Student: The target is a cytochrome c domain-containing protein from Chloroflexota: MINGTEVPPVADLIPENISEGEQLYMEYCASCHGINLEGALNWKIPLEDGTLPPPPQDNSGHTWHHSDAILQRIVLEGGAKLYGGTMPAFDDQLTQEQAAMILDYFKSQWGKDEREYQWWITVTENK

The starting design is a 63-residue minibinder: GPTISVEELVDRLAPYAEGYMDREELRHIIADYAAFEPKGRLTRAQARLAARDFFGYIEFKNR

Where do they meet?

Tutor: The binder's second helix lies against target Trp43, His62, His65, His66 and Ile70. Its third helix covers target Trp64 and Tyr117 and reaches the target's N-terminus. All structures and outcomes here come from comparing computed models, not from measurements.

Student: Round one is His28Met. The binder's histidine touches target Trp43, Lys44, Leu52 and His62, hydrogen bonding to His62 and the Trp43 backbone. What happens?

Tutor: Computed binding stays about level, so the starting design remains. Methionine keeps those neighbors without the hydrogen bonds, suggesting that packing is enough here.

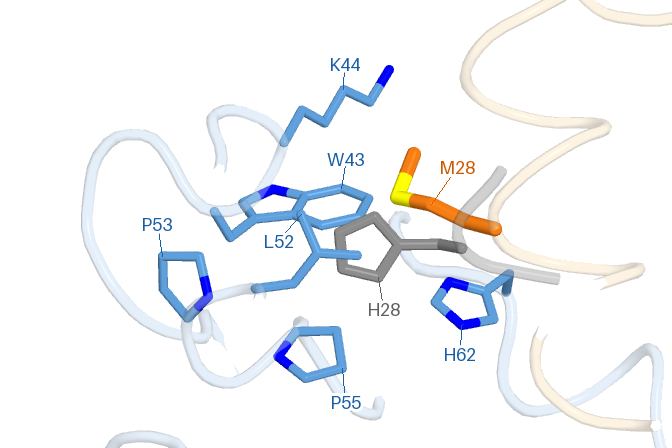
His28Met near target Trp43, Leu52 and His62, with the old side chain gray, the new one orange and target residues blue. Here and below, any dashes link polar atoms that lie close in one sampled model; the description keeps to bonds found in a majority of the models.

Student: What about Gln46Tyr, in the third helix, where glutamine has no steady partner?

Tutor: The predicted effect is positive, making this the best design so far. Tyrosine rests on target Ile70 and hydrogen bonds to Arg73. Its ring and hydroxyl probably suit this pairing of greasy and polar neighbors.

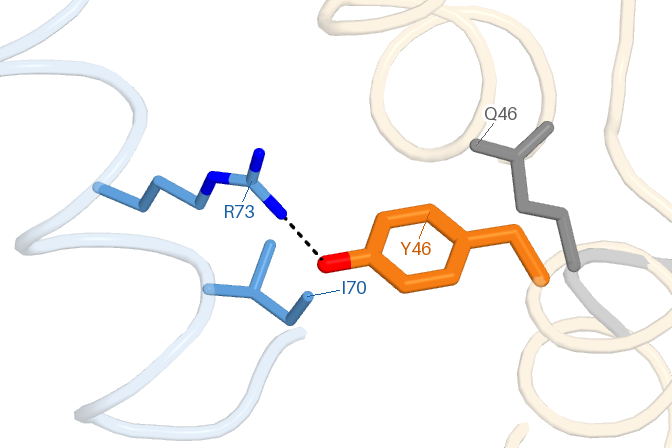
Gln46Tyr beside target Ile70 and Arg73.

Student: Building on that, round three is Phe60Lys. The phenylalanine lies against target Asp113 and Tyr117.

Tutor: It is predicted to weaken binding greatly and is dropped. The binder can no longer be placed reliably. A flexible, charged chain seems a poor substitute for the ring, even near an aspartate.

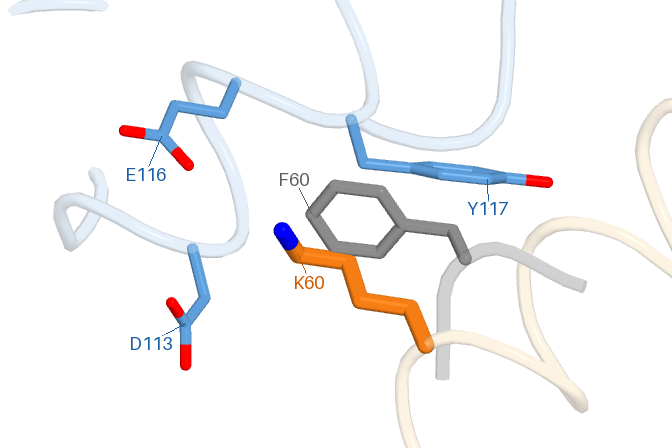
Phe60Lys beside target Asp113, Glu116 and Tyr117.

Student: Next come His28Met, Ala31Lys and Tyr57Phe. His28 touches target Trp43, Leu52, Pro55 and His62, while Ala31 grazes target Leu52, Tyr83 and Gly84. Tyr57, in the third helix, sits against target Trp64, His65 and Tyr117.

Tutor: Computed binding goes up, and all three carry forward. Met28 meets target Trp43 and Lys44, while Lys31 and Phe57 keep the old neighbors. Binder Asp22 loses its salt bridge to target Lys44. The aromatic patch may prefer a ring without a hydroxyl, but no swap can be credited alone.

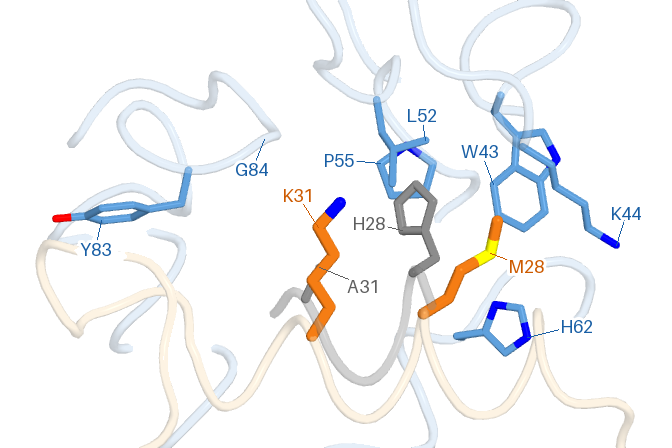
His28Met and Ala31Lys near target Trp43, Lys44, Leu52 and Tyr83.

Student: And Phe36Tyr, Lys39Ala and Glu59Arg? In the binder's loop, Phe36 touches target Arg73 and Ile74, and Lys39 has no steady contact. Glu59 meets target Ile2 and hydrogen bonds to the Asn3 backbone.

Tutor: The set is strongly disfavored by the calculation and left behind. With no dependable model of the complex, the cause is unclear.

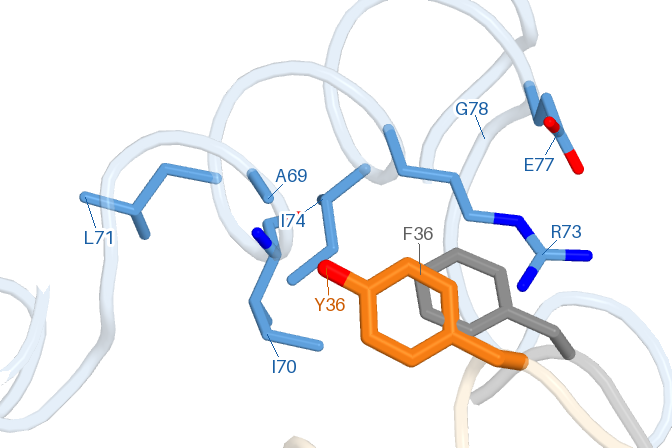
Phe36Tyr laid onto the earlier design's pose, near target Ile70, Arg73 and Ile74.

Student: Round six is Phe57Ile, replacing the ring against target Trp64, His65 and Tyr117.

Tutor: That variant is predicted to bind far more weakly, so Phe57 stays. Isoleucine reaches the same residues, but binder Ile29 and Leu49 lose packing. A flat ring probably fills this patch better than a short, branched chain.

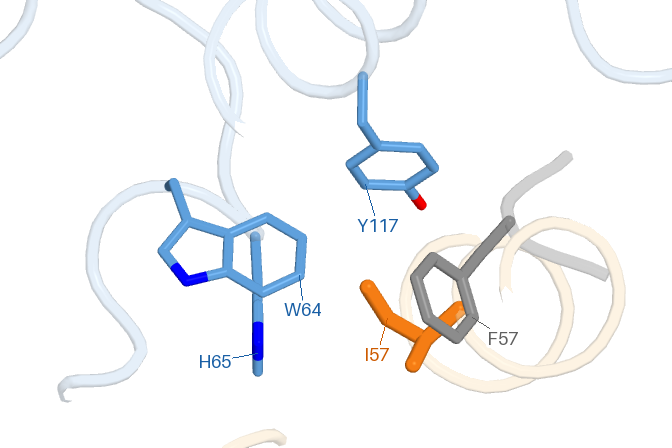
Phe57Ile among target Trp64, His65 and Tyr117.

Student: How about Glu37Asp with Asp53Asn? Glu37, in the loop, has no steady partner. Asp53 touches target Ile121, and its backbone hydrogen bonds to target Tyr117.

Tutor: The pair is predicted to strengthen binding and joins the best design so far. Asp37 just brushes target Ala80, and Asn53 keeps the same contacts, which explains little. Removing a negative charge near target Glu125 may help, though that swap isn't isolated.

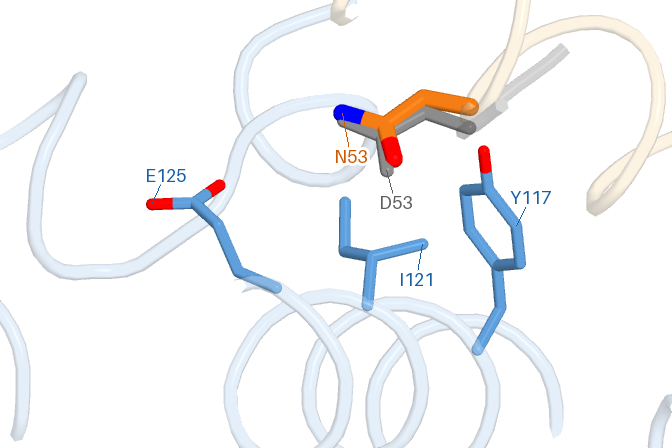
Asp53Asn near target Tyr117, Ile121 and Glu125.

Student: Round eight is Tyr33Phe, in the second helix. The tyrosine leans on target His66 and Ile70.

Tutor: Computed binding goes down sharply, and tyrosine stays. The binder's placement becomes uncertain. The hydroxyl appears important, perhaps for the hydrogen bond to target His66 seen in the starting model, though the best design so far shows only packing.

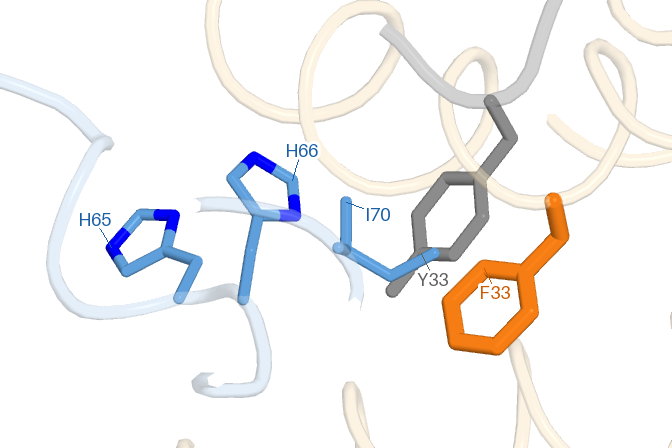
Tyr33Phe beside target His65, His66 and Ile70.

Student: What of Asp37Leu, Asn53Asp and Phe57Tyr? Asp37 brushes target Ala80, Asn53 meets target Tyr117 and Ile121, and Phe57 occupies the aromatic patch.

Tutor: The predicted effect is strongly negative, and none is kept. No convincing complex emerges. Restoring the charge at 53 and the hydroxyl at 57 may undo earlier gains, but the leucine could also contribute.

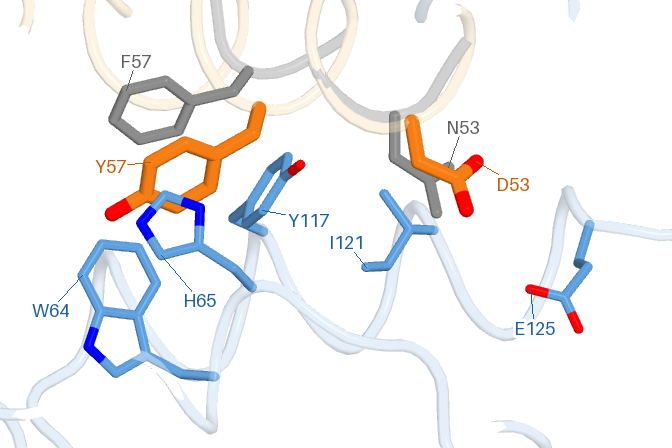
Phe57Tyr and Asn53Asp laid onto the earlier design's pose, near target Trp64, Tyr117 and Glu125.

Student: Round ten is Tyr46Glu, at the tyrosine touching target Ile70 and Arg73.

Tutor: It is heavily disfavored by the calculation, so Tyr46 remains. Glutamate finds no steady partner despite the nearby arginine. Like the original glutamine, it presumably lacks the ring's reach and packing surface.

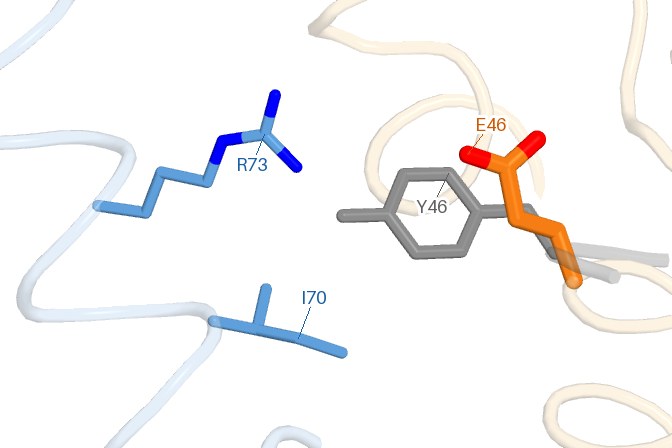
Tyr46Glu beside target Ile70 and Arg73.

Student: And Ile29Phe with Phe57Gln? Ile29, in the second helix, sits against target His62 and His65, and Phe57 against target Trp64, His65 and Tyr117.

Tutor: Together they are predicted to weaken binding severely and are discarded. The model cannot settle on an arrangement. Crowding at 29 or losing the ring at 57 could be responsible.

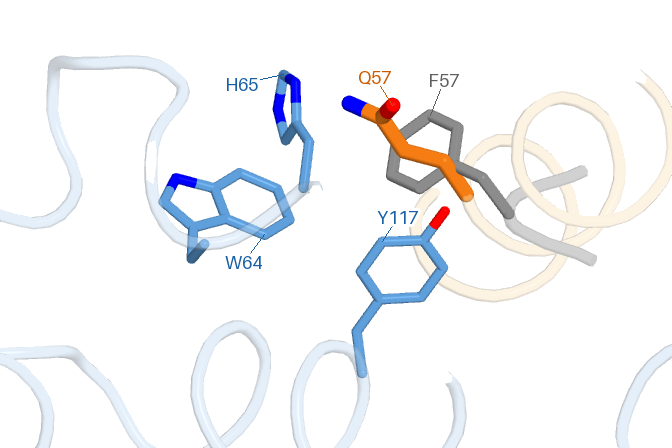
Phe57Gln among target Trp64, His65 and Tyr117.

Student: Round twelve pairs Arg52Tyr and Gly56Met in the third helix. Arg52 touches and hydrogen bonds to target Thr124, while Gly56 skims target Tyr117 and Trp120.

Tutor: Predicted binding hardly moves, so neither is adopted. Tyr52 keeps a hydrogen bond to target Thr124, and Met56 reaches target Ile2, Trp120 and Ile121. Gains at 56 might offset lost contact at 52.

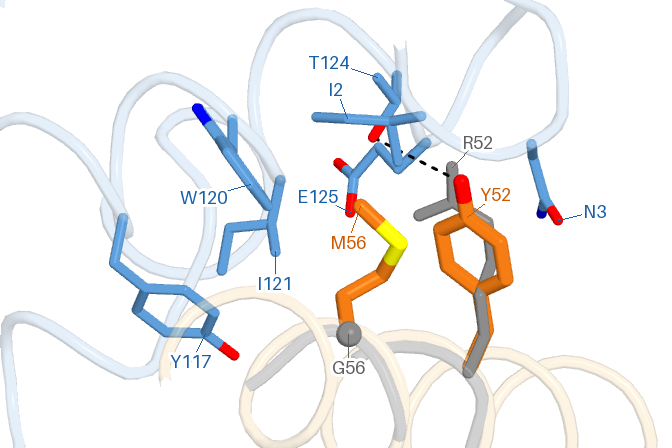
Arg52Tyr and Gly56Met near target Ile2, Trp120, Ile121 and Thr124.

Student: What does Tyr33Met do, where the ring meets target His66 and Ile70?

Tutor: The design is predicted to bind much more weakly and is set aside. Its position on the target is unresolved. As with phenylalanine, hydrophobic character alone seems insufficient.

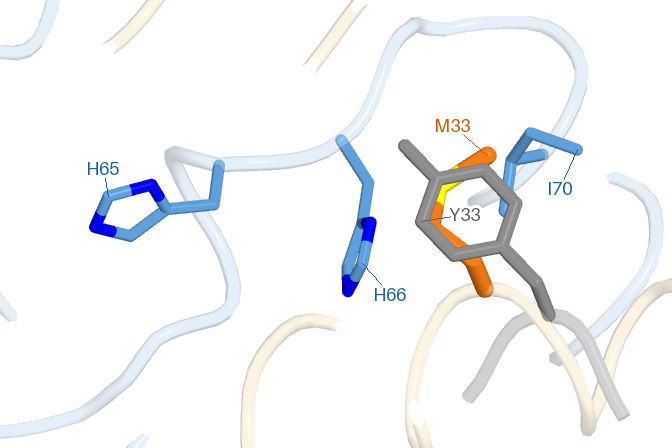
Tyr33Met laid onto the earlier design's pose, near target His66 and Ile70.

Student: Next are Ile29Leu and Leu49Lys. Ile29 contacts target His62 and His65, and Leu49, in the third helix, contacts target Ile70 and Glu125.

Tutor: Computed binding goes down steeply, and both are dropped. Leu29 only grazes target His65 and His66, and Lys49 trades its packing for a hydrogen bond to target Asn126. Binder Asp32 also loses its bond to target His62. New hydrogen bonds apparently cannot replace the close fit.

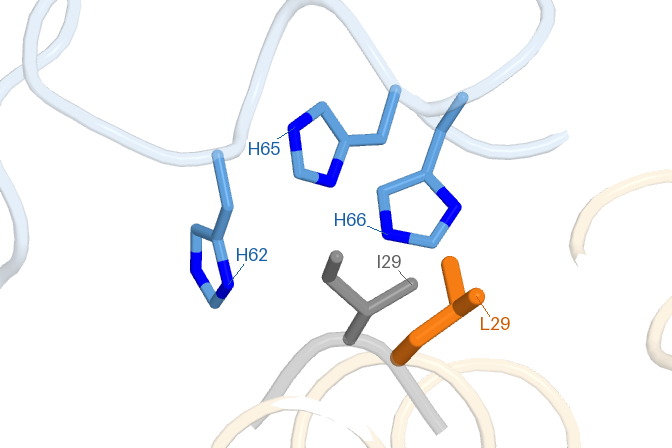
Ile29Leu beside target His62, His65 and His66.

Student: Round fifteen is Val6Asn, in the first helix. The valine scarcely reaches target Tyr83.

Tutor: The predicted effect is large and negative, so valine stays. Asparagine makes no steady target contact, but so small a loss doesn't explain the result. A polar residue here might unsettle the binder's own fold.

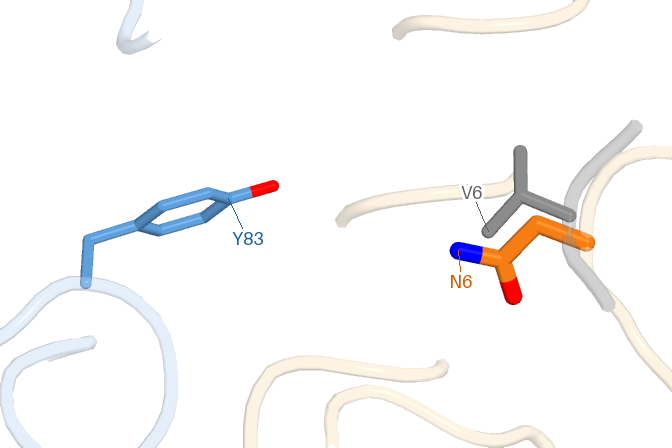
Val6Asn near target Tyr83.

Student: How do Tyr33Phe, Tyr46Lys and Phe57Trp fare? Tyr33 touches target His66 and Ile70, Tyr46 touches target Ile70 and Arg73, and Phe57 fills the aromatic patch.

Tutor: They are strongly disfavored by the calculation and not kept. The binder shifts, leaving Phe33 and Lys46 without steady partners, while Trp57 meets target Trp64, Asp113 and Tyr117. Tyr33Phe is already costly alone, so tryptophan's own effect is unknown.

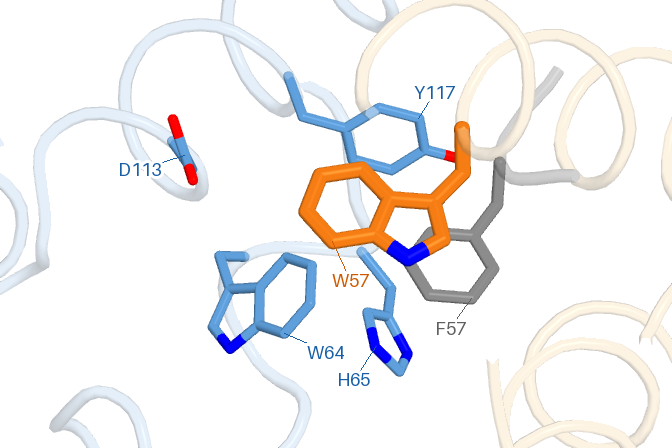
Phe57Trp near target Trp64, His65, Asp113 and Tyr117.

Student: Round seventeen is Gly56Ser, at the glycine skimming target Tyr117 and Trp120.

Tutor: This version is predicted to bind more tightly and becomes the best design so far. Serine touches target Ile2 and hydrogen bonds to Asn3, although binder Arg52 loses a bond to target Thr124. The small polar side chain plausibly helps hold the target's N-terminus.

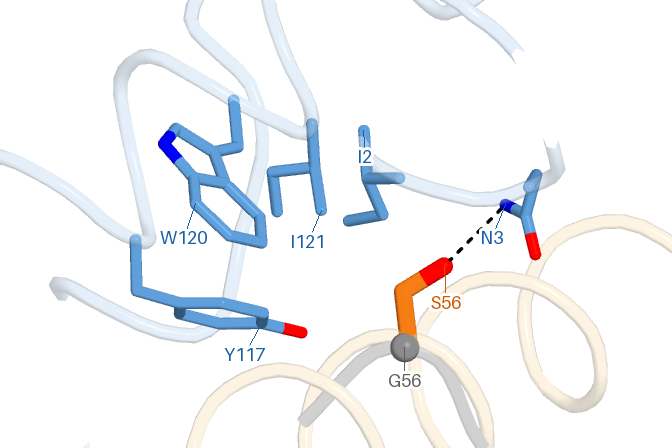
Gly56Ser near target Ile2, Asn3, Tyr117 and Trp120.

Student: And Val6Leu with Ile29Phe? Val6 brushes target Tyr83, and Ile29 rests on target His62 and His65.

Tutor: The pair is predicted to weaken binding greatly and is rejected. No trustworthy placement results. Either larger side chain may crowd its surroundings.

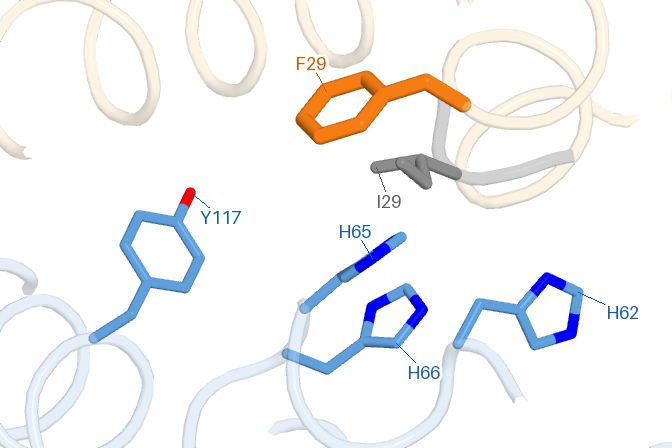
Ile29Phe near target His62, His65, His66 and Tyr117.

Student: Which design is best overall?

Tutor: The one from round seventeen, carrying His28Met, Ala31Lys, Glu37Asp, Gln46Tyr, Asp53Asn, Gly56Ser and Tyr57Phe. It is predicted to bind far more tightly than the start: GPTISVEELVDRLAPYAEGYMDREELRMIIKDYAAFDPKGRLTRAYARLAARNFFSFIEFKNR

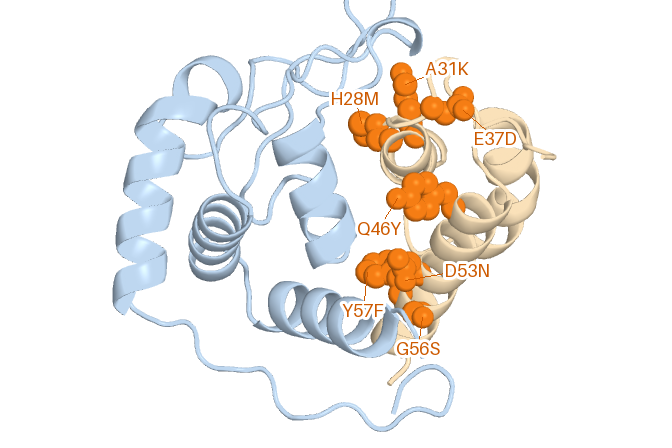
The final complex, with the target pale blue, the binder pale orange and side chains that differ from the start as orange spheres.

Student: So what does this target want from a binder?

Tutor: The predictions favor well-fitted rings: Tyr33 against target His66 and Ile70, Tyr46 against target Ile70 and Arg73, Phe57 among target Trp64, His65 and Tyr117, and Phe60 against target Tyr117. They also favor a small polar serine at 56 and keeping Val6. Combined swaps give less direct support for hydrophobic Ile29 and Leu49 and neutral Asn53. Binder Asp32 hydrogen bonds to target His62 and His66, and binder Arg63 pairs with target Asp113 and Glu116, though no round tests either.

The predictions argue against replacing those rings with charged or aliphatic chains, removing the Tyr33 hydroxyl or, more tentatively, reshaping Ile29. An opposite charge nearby on the target is not enough reason to give up good packing.